# Designing a nanobody against a DUF3572 protein

The site considered here, on a DUF3572 domain-containing protein from Devosiaceae, poses a mixed chemical problem. Its helices and loops display leucines, alanines and other nonpolar residues, interrupted by an aspartate and an arginine. A binder has to cover the nonpolar surface while compensating any polar groups that it separates from water.

Target sequence: MRDRVDTQELLAVGDACLSWLAADVNELERFMALAGYSPQRLRESVGTRALAEGLVDYFGRHEALLLAMCANAGLDVNRVMRLWHGLNPQS

Starting nanobody (VHH) sequence: EVQLLESGGGLVQPGGSLRLSCAASGFFFFLVGMSWVRQAPGKGPEWVSGIGPFGGLIYYARSVKGRFTISRDNSKNTLYLQMNSLRAEDTAVYYCARGFIRAGPGGTRIVIDYRGQGTLVTVSS

Folding the sequences together gives this model.
């Protein structure tokens, strides 16, 4: 199931997620603390599938953030939730 | 202090190519989406292209799609615009800008909060 999650779609959603967090430094710091990213490690990880997966997971577990981000980015919440479920089939 | 410094403009014949560069400093370049905006003589500004921090979201104005390629190198804090098959109507001052277009409930909107001083591109025979 995890290998069926499209990398291009993940990276595009990762762009929207990170762009949202970059506008709210407190939320960005919460993501970094939870996911174990220092500023340097975050910089090195931008553009990677691993960071995109971490971002999708973060937003998937925080419904209010997910809805706000999708509305602002013009993303279909249901498609993002399908990505999240693809990454977390047992959650 | 935020700085965006464009370079690579010049005079080129129709059908030619140019590569624009933008050196960014004073902010965390890797966290933000970037755009190119151009302004032709006597006209209002026109958004040309935008790219997200991952390079996963890339958008082009219809007038340049297929001819222009936006890219970025986060390790060098640099934004690029490769312009091919140039036409007279591409003549403009090209600005590097912080921010890019997003879709929203009221349609497309531009979220740009800073731009450089620009580099002139002239396409003339």
């Amino acid at each position: 199931m995890r290998d069926r999650v499209d990398t291009q779609e993940l990276l595009a959603v990762g762009d929207a997620c990170l762009s949202w967090l970059a506008a709210d430094v407190n939320e960005l710091e919460r993501f970094m603390a939870l996911a174990g990213y220092s500023p340097q490690r975050l910089r090195e990880s931008v553009g990677t599938r691993a960071l995109a997966e971490g971002l999708v997971d973060y937003f998937g577990r925080h419904e209010a953030l997910l809805l706000a981000m999708c509305a602002n980015a013009g993303l279909d919440v249901n498609r993002v939730m399908r990505l999240w479920h693809g990454l977390n089939p047992q959650s | 202090e935020v700085q965006l410094l464009e370079s690579g403009g010049g005079l080129v014949q129709p059908g030619g190519s140019l590569r624009l560069s933008c050196a960014a400093s004073g902010f965390f370049f890797f966290l933000v989406g970037m755009s190119w905006v151009r302004q032709a003589p006597g006209k209002g500004p026109e958004w040309v292209s935008g790219i997200g921090p991952f390079g996963g979201l890339i958008y082009y104005a219809r007038s340049v799609k297929g001819r222009f390629t936006i890219s970025r190198d986060n390790s060098k804090n640099t934004l690029y615009l490769q312009m091919n098959s140039l036409r007279a109507e591409d003549t403009a001052v090209y600005y590097c800008a912080r921010g890019f277009i997003r879709a929203g409930p009221g349609g497309t909107r531009i979220v740009i909060d800073y731009r450089g001083q620009g580099t002139l591109v002239t396409v003339s025979s």

All structures and binding outcomes here are computed predictions, not measurements. Residues are numbered sequentially along each chain, without an antibody numbering scheme, and every mutation is in the binder.

Initially, the binder's first recognition loop, CDR1, sets Phe30 against target Leu42, Arg43 and Val46. In CDR2, Phe54 lies among target residues including Leu11, Gly14, Leu18, Val46 and Leu51, while the loop's backbone hydrogen-bonds to target Asp15. Each variant is built from, and compared with, the best design so far, called the working design.

Variant 1. Leu31Thr, Gly52Asp and Phe54Trp give what is expected to be a much weaker binder. No reliable pose emerges, so explanations rest on the old contacts. Binder Leu31 lay against target Leu18 and Leu28, which threonine may cover less well. Tryptophan may be too large for the Phe54 pocket, and the new aspartate could repel target Asp15.

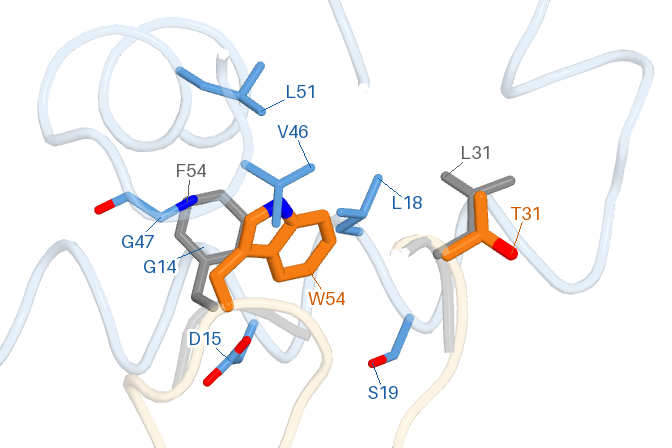
Phe54Trp and Leu31Thr are laid onto the earlier pose, with old side chains in gray, new ones in orange and target residues, including Asp15, Leu18 and Val46, in blue. These views use one predicted model apiece and draw its polar contacts as dashes; the text counts only contacts that most of the models share.

Variant 2. With Leu31Ala, Gly56Leu and Ile101Thr, the nanobody outperforms the starting design in silico. Binder Leu56 keeps glycine's backbone hydrogen bond to target Asp15 and adds packing against target Leu11 and Asp15, a plausible source of the gain. Binder Ala31 makes lighter contact than leucine did, and Thr101 in CDR3 just reaches target Asn72. Binder Phe28 also settles against target Pro39. All three mutations enter the working design.

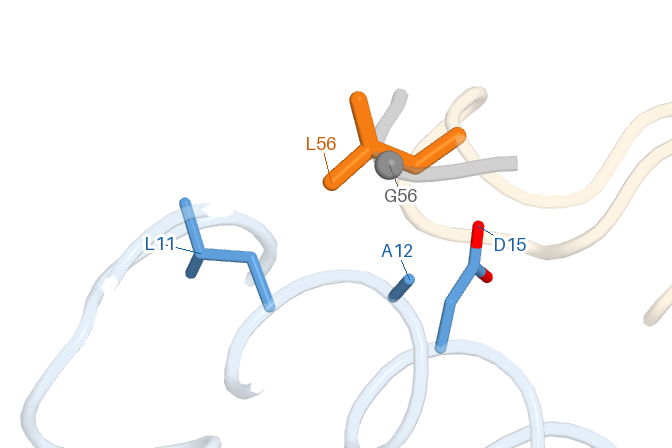
Gly56Leu is shown with target Leu11, Ala12 and Asp15.

Variant 3. Ala31Leu and Leu57Thr are predicted to destabilize the complex severely. Binder Leu57 covered target Ala12, Asp15 and Ala16, and a shorter, more polar threonine probably suits that helix face less well. Restoring leucine at position 31 may also cost something, but with no dependable pose, both ideas remain inferences.

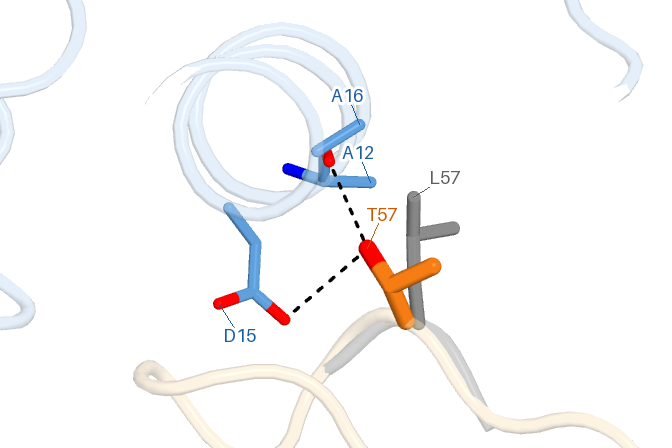
Leu57Thr appears beside target Ala12, Asp15 and Ala16.

Variant 4. The combination of Phe28Pro, Ala31Ser and Arg102Lys underperforms by a wide margin in silico. The nanobody can no longer be placed with confidence. Binder Phe28 had rested on target Pro39, while binder Arg102 touched target Ala73 and hydrogen-bonded to the backbone of target Gly74. Proline may distort CDR1, and lysine may not reproduce arginine's bonding geometry.

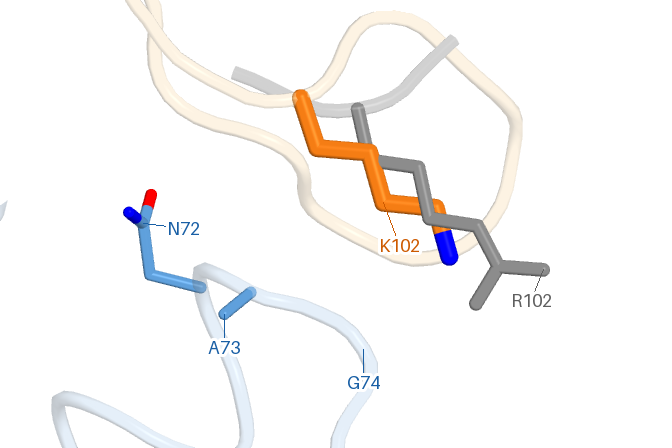
Arg102Lys is shown near target Asn72, Ala73 and Gly74.

Variant 5. A much weaker binder is expected from Phe28Trp, Phe30Gln and Phe54Thr. Binder Thr54 hydrogen-bonds to target Asp15 but vacates the nonpolar pocket. Binder Gln30 bonds to the backbone of target Arg43 and loses target Leu42, while the new tryptophan shifts from target Pro39 to those two residues. The added hydrogen bonds apparently cannot repay the lost aromatic packing.

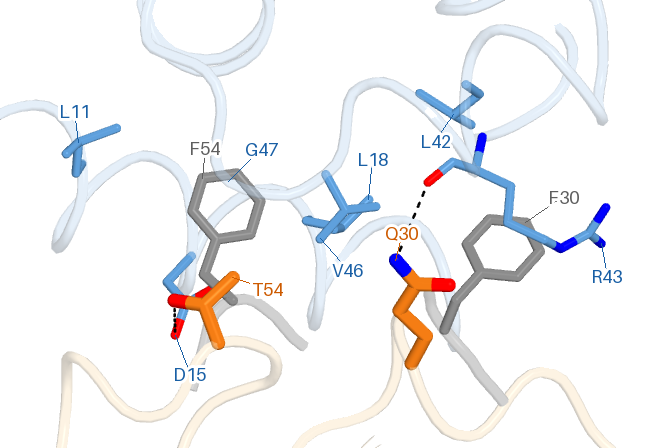
Phe54Thr and Phe30Gln are drawn with target residues including Asp15, Leu18, Arg43 and Val46.

Variant 6. Val32Tyr, Phe54Ser and Ala103Arg together are predicted to destabilize the complex greatly. Beforehand, binder Val32 only grazed target Ala22, and binder Ala103 had no consistent contact. Removing the well-buried Phe54 ring is therefore the likeliest cause, although there is no trustworthy new pose to check.

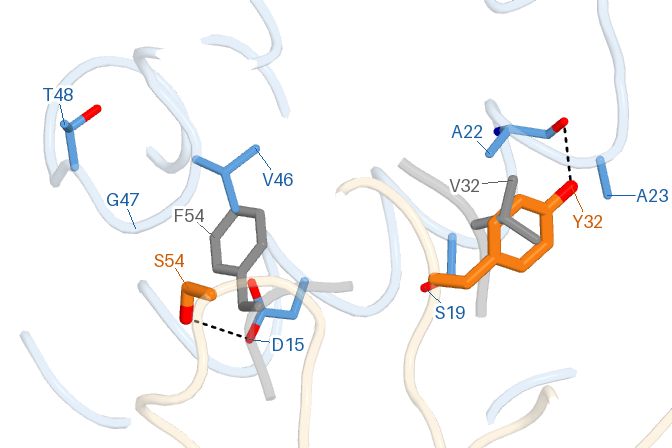
Phe54Ser and Val32Tyr appear with target residues including Asp15, Ala22 and Val46.

Variant 7. Ala31Val, Val32Phe and Gly33Tyr give what is expected to be a stronger binder. Light touches become packing: binder Val31 meets target Leu18 and Ala22, and binder Phe32 leans on the same alanine. Binder Tyr33 only brushes target Ser19, as glycine did, while Phe100 in CDR3 gains contact with target Ala23. Fuller nonpolar coverage of this helix probably helps, and all three mutations are carried forward.

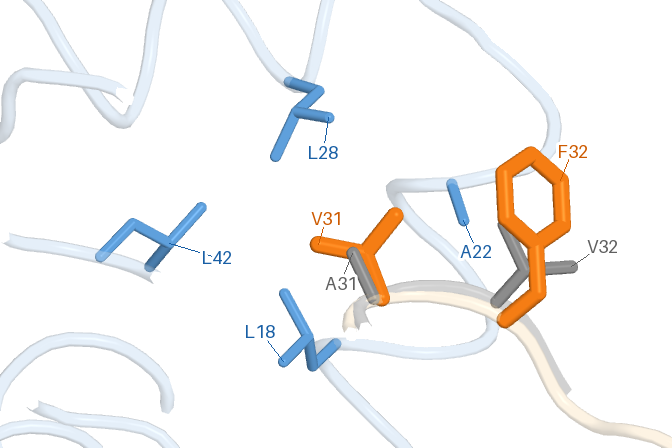
Ala31Val and Val32Phe are shown with target Leu18, Ala22, Leu28 and Leu42.

Variant 8. With Gly52Ser, Phe54Ser and Thr108Leu, the nanobody greatly underperforms the working design in silico. Both serines hydrogen-bond to target Asp15, and binder Leu108 gains contact with target Ala73. However, the pocket loses its ring, and binder Leu56 and Leu57 lose their backbone bonds to the aspartate. Again, new polar contacts seem a poor exchange for burial.

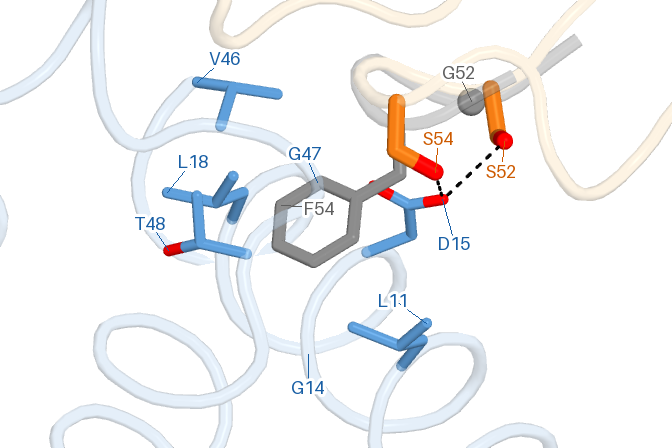
Phe54Ser and Gly52Ser are drawn among target residues including Leu11, Asp15, Leu18 and Val46.

Variant 9. Phe32His and Tyr33Ile are predicted to stabilize the complex. The local contacts do not explain why, since binder His32 still rests on target Ala22 and binder Ile33 still grazes target Ser19. The benefit may be indirect. Binder Asn77, in the framework, now hydrogen-bonds to target Arg43, the backbone of binder Ala103 bonds to target Asn72, and binder Thr108 meets target Ala73. Both mutations join the working design.

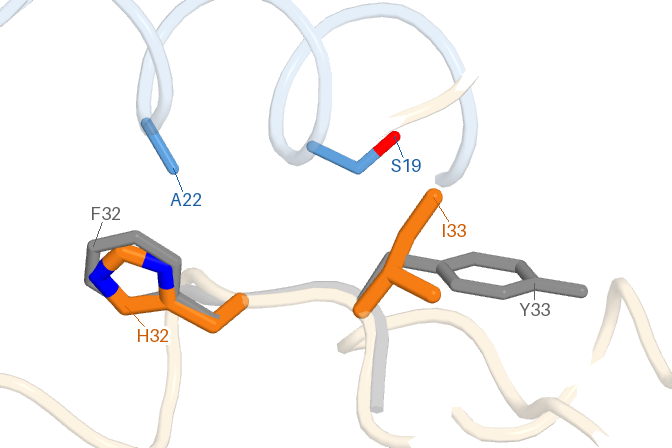
Phe32His and Tyr33Ile appear beside target Ser19 and Ala22.

Variant 10. Leu57Thr paired with Thr108Leu is expected to make a far weaker binder. Binder Thr57 adds a hydrogen bond to target Asp15 but gives up packing against that residue and target Ala16. Binder Leu108 stays in contact but lacks the hydroxyl that bonded to the backbone of target Asn72 and Gly74. Either exchange could account for the decline.

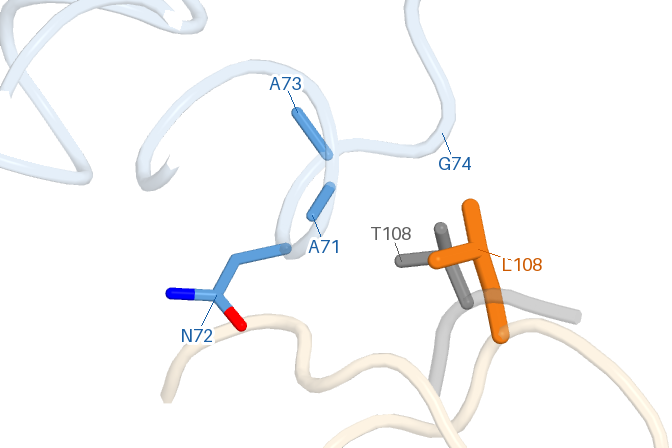
Thr108Leu is shown with target Ala71, Asn72, Ala73 and Gly74.

Variant 11. Pro53Lys, Phe54Asn and Thr108Phe are predicted to destabilize the complex sharply. No convincing pose remains. Binder Pro53 had lain against target Leu18 and Ser19, so lysine brings charge and flexibility to a closely packed spot. The loss of the Phe54 ring and the Thr108 hydroxyl probably adds to the damage.

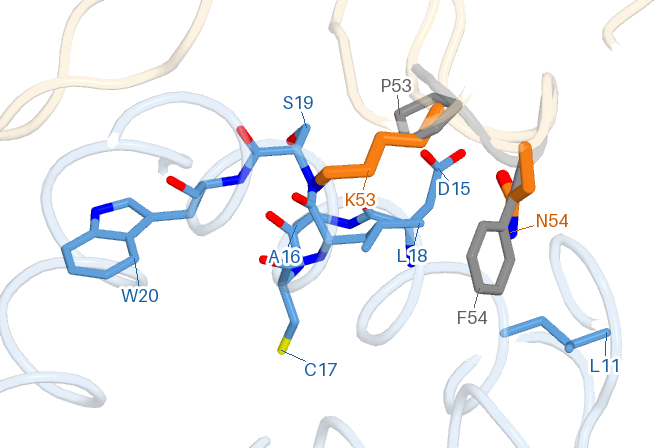
Phe54Asn and Pro53Lys are laid onto the earlier pose near target residues including Leu11, Asp15, Leu18 and Ser19.

Variant 12. The design carrying Ile33Val, Gly55Arg and Phe100Tyr underperforms heavily in silico. The mutated positions keep their respective contacts with target Ser19, Asp15 and Ala23, offering little explanation. Elsewhere, binder Phe30 loses target Val46, and binder Thr101 loses a hydrogen bond to the backbone of target Asn72, suggesting a shift in fit.

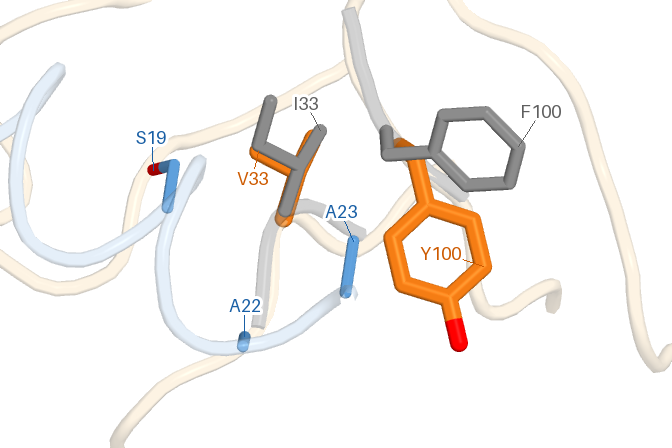
Phe100Tyr and Ile33Val are drawn with target Ser19, Ala22 and Ala23.

Variant 13. A weaker binder is expected from Leu57Gln and Thr101Leu. Binder Gln57 holds on to target Asp15 but loses target Ala16. Binder Leu101 trades the hydrogen bond to target Asn72 for packing against target Ala73. Both framework bonds to target Arg43, from binder Asn74 and Asn77, also disappear, so the cost may be spread across the interface.

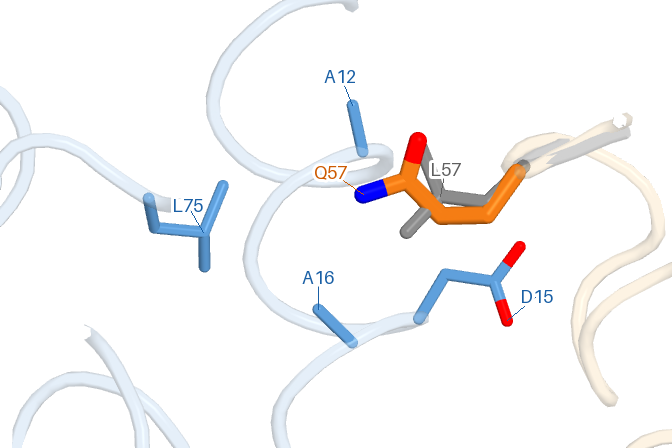
Leu57Gln appears with target Ala12, Asp15, Ala16 and Leu75.

Variant 14. With Phe28Leu, Phe54Ser and Leu56Ile, the prediction is a strongly destabilized complex. Binder Ser54 bonds to target Asp15 and touches target Val46 but leaves most of the pocket unfilled, probably the main cost. Binder Leu28 no longer reaches target Pro39, and binder Ile56 keeps target Leu11 while losing its backbone bond to the aspartate.

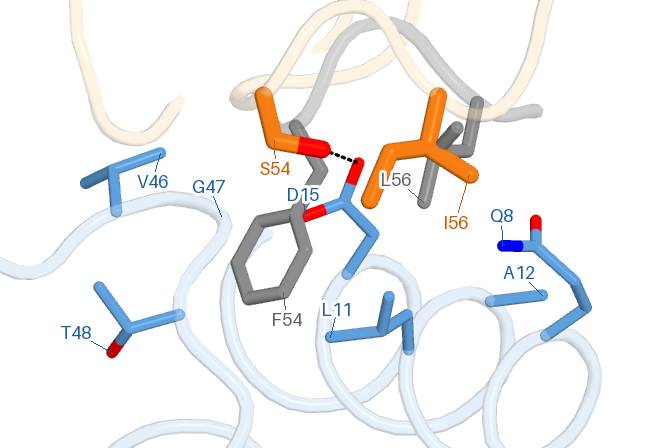
Phe54Ser and Leu56Ile are shown among target residues including Leu11, Asp15 and Val46.

Variant 15. Phe30Glu, Gly55Ala and Leu57Ile yield a design that greatly underperforms in silico. Binder Glu30 forms a salt bridge with target Arg43 but gives up target Leu42 and Val46. Binder Ala55 gains a backbone bond to target Asp15, and binder Ile57 shifts from target Ala16 to Ala12. The charge pair plausibly fails to offset the lost nonpolar contact.

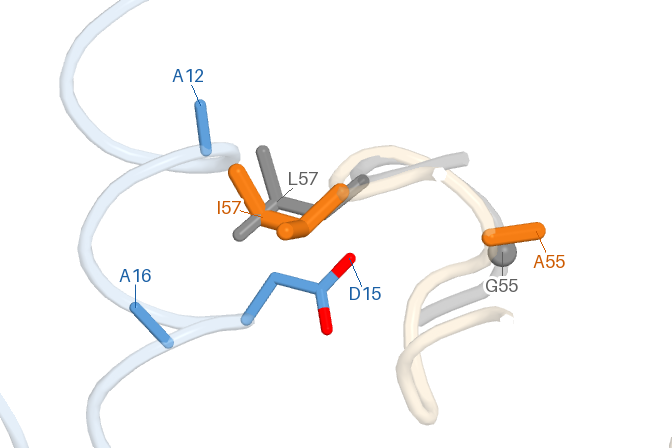
Leu57Ile and Gly55Ala are drawn beside target Ala12, Asp15 and Ala16.

Variant 16. Phe28Leu, Phe30Val and Thr108Ser are expected to produce a much weaker binder. All three side chains shrink. Binder Leu28 only skims target Pro39, binder Val30 loses target Leu42, and binder Ser108 keeps the bond to target Asn72 but loses target Ala73 and Gly74. Binder Val31 picks up target Leu42, apparently without making up the difference.

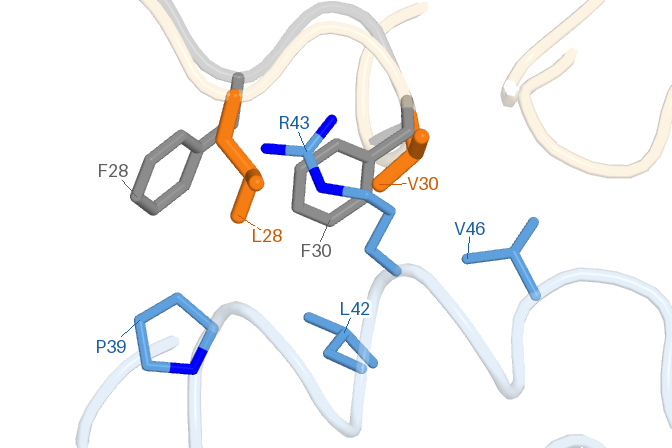
Phe30Val and Phe28Leu appear with target Pro39, Leu42, Arg43 and Val46.

The best design overall is variant 9, which far outperforms the start in silico. Its net mutations are Leu31Val, Val32His, Gly33Ile, Gly56Leu and Ile101Thr.

Final sequence: EVQLLESGGGLVQPGGSLRLSCAASGFFFFVHIMSWVRQAPGKGPEWVSGIGPFGLLIYYARSVKGRFTISRDNSKNTLYLQMNSLRAEDTAVYYCARGFTRAGPGGTRIVIDYRGQGTLVTVSS

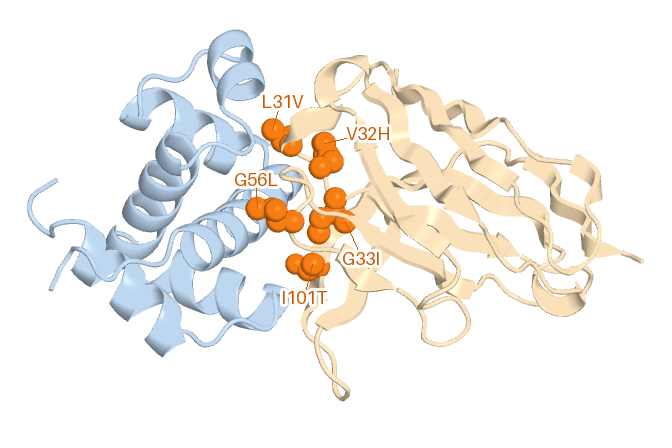
The whole final complex shows the target in pale blue and the binder in pale orange, with side chains that differ from the start as orange spheres.

Because every variant combines mutations, preferences at single positions are inferences. The predictions most consistently favor phenylalanine at binder position 54, in the pocket lined by target Leu11, Leu18, Val46 and Leu51. Around it, they favor binder Pro53, Leu56 and Leu57 against the helix, with the CDR2 backbone satisfying target Asp15. In CDR1, they favor Phe28 and Phe30 over the target surface from Pro39 to Val46, a compact nonpolar valine at 31, and the pairing of His32 with Ile33. In CDR3, they favor Phe100 on target Ala23 and threonines at 101 and 108, whose hydroxyls reach the target backbone around Asn72.

The predictions disfavor designs that replace binder Phe54 with a small polar residue or tryptophan, shrink the phenylalanines at 28 and 30, make position 57 polar, or remove those CDR3 hydroxyls. On this target, an extra hydrogen bond or salt bridge appears not to be worth the loss of well-fitted nonpolar packing.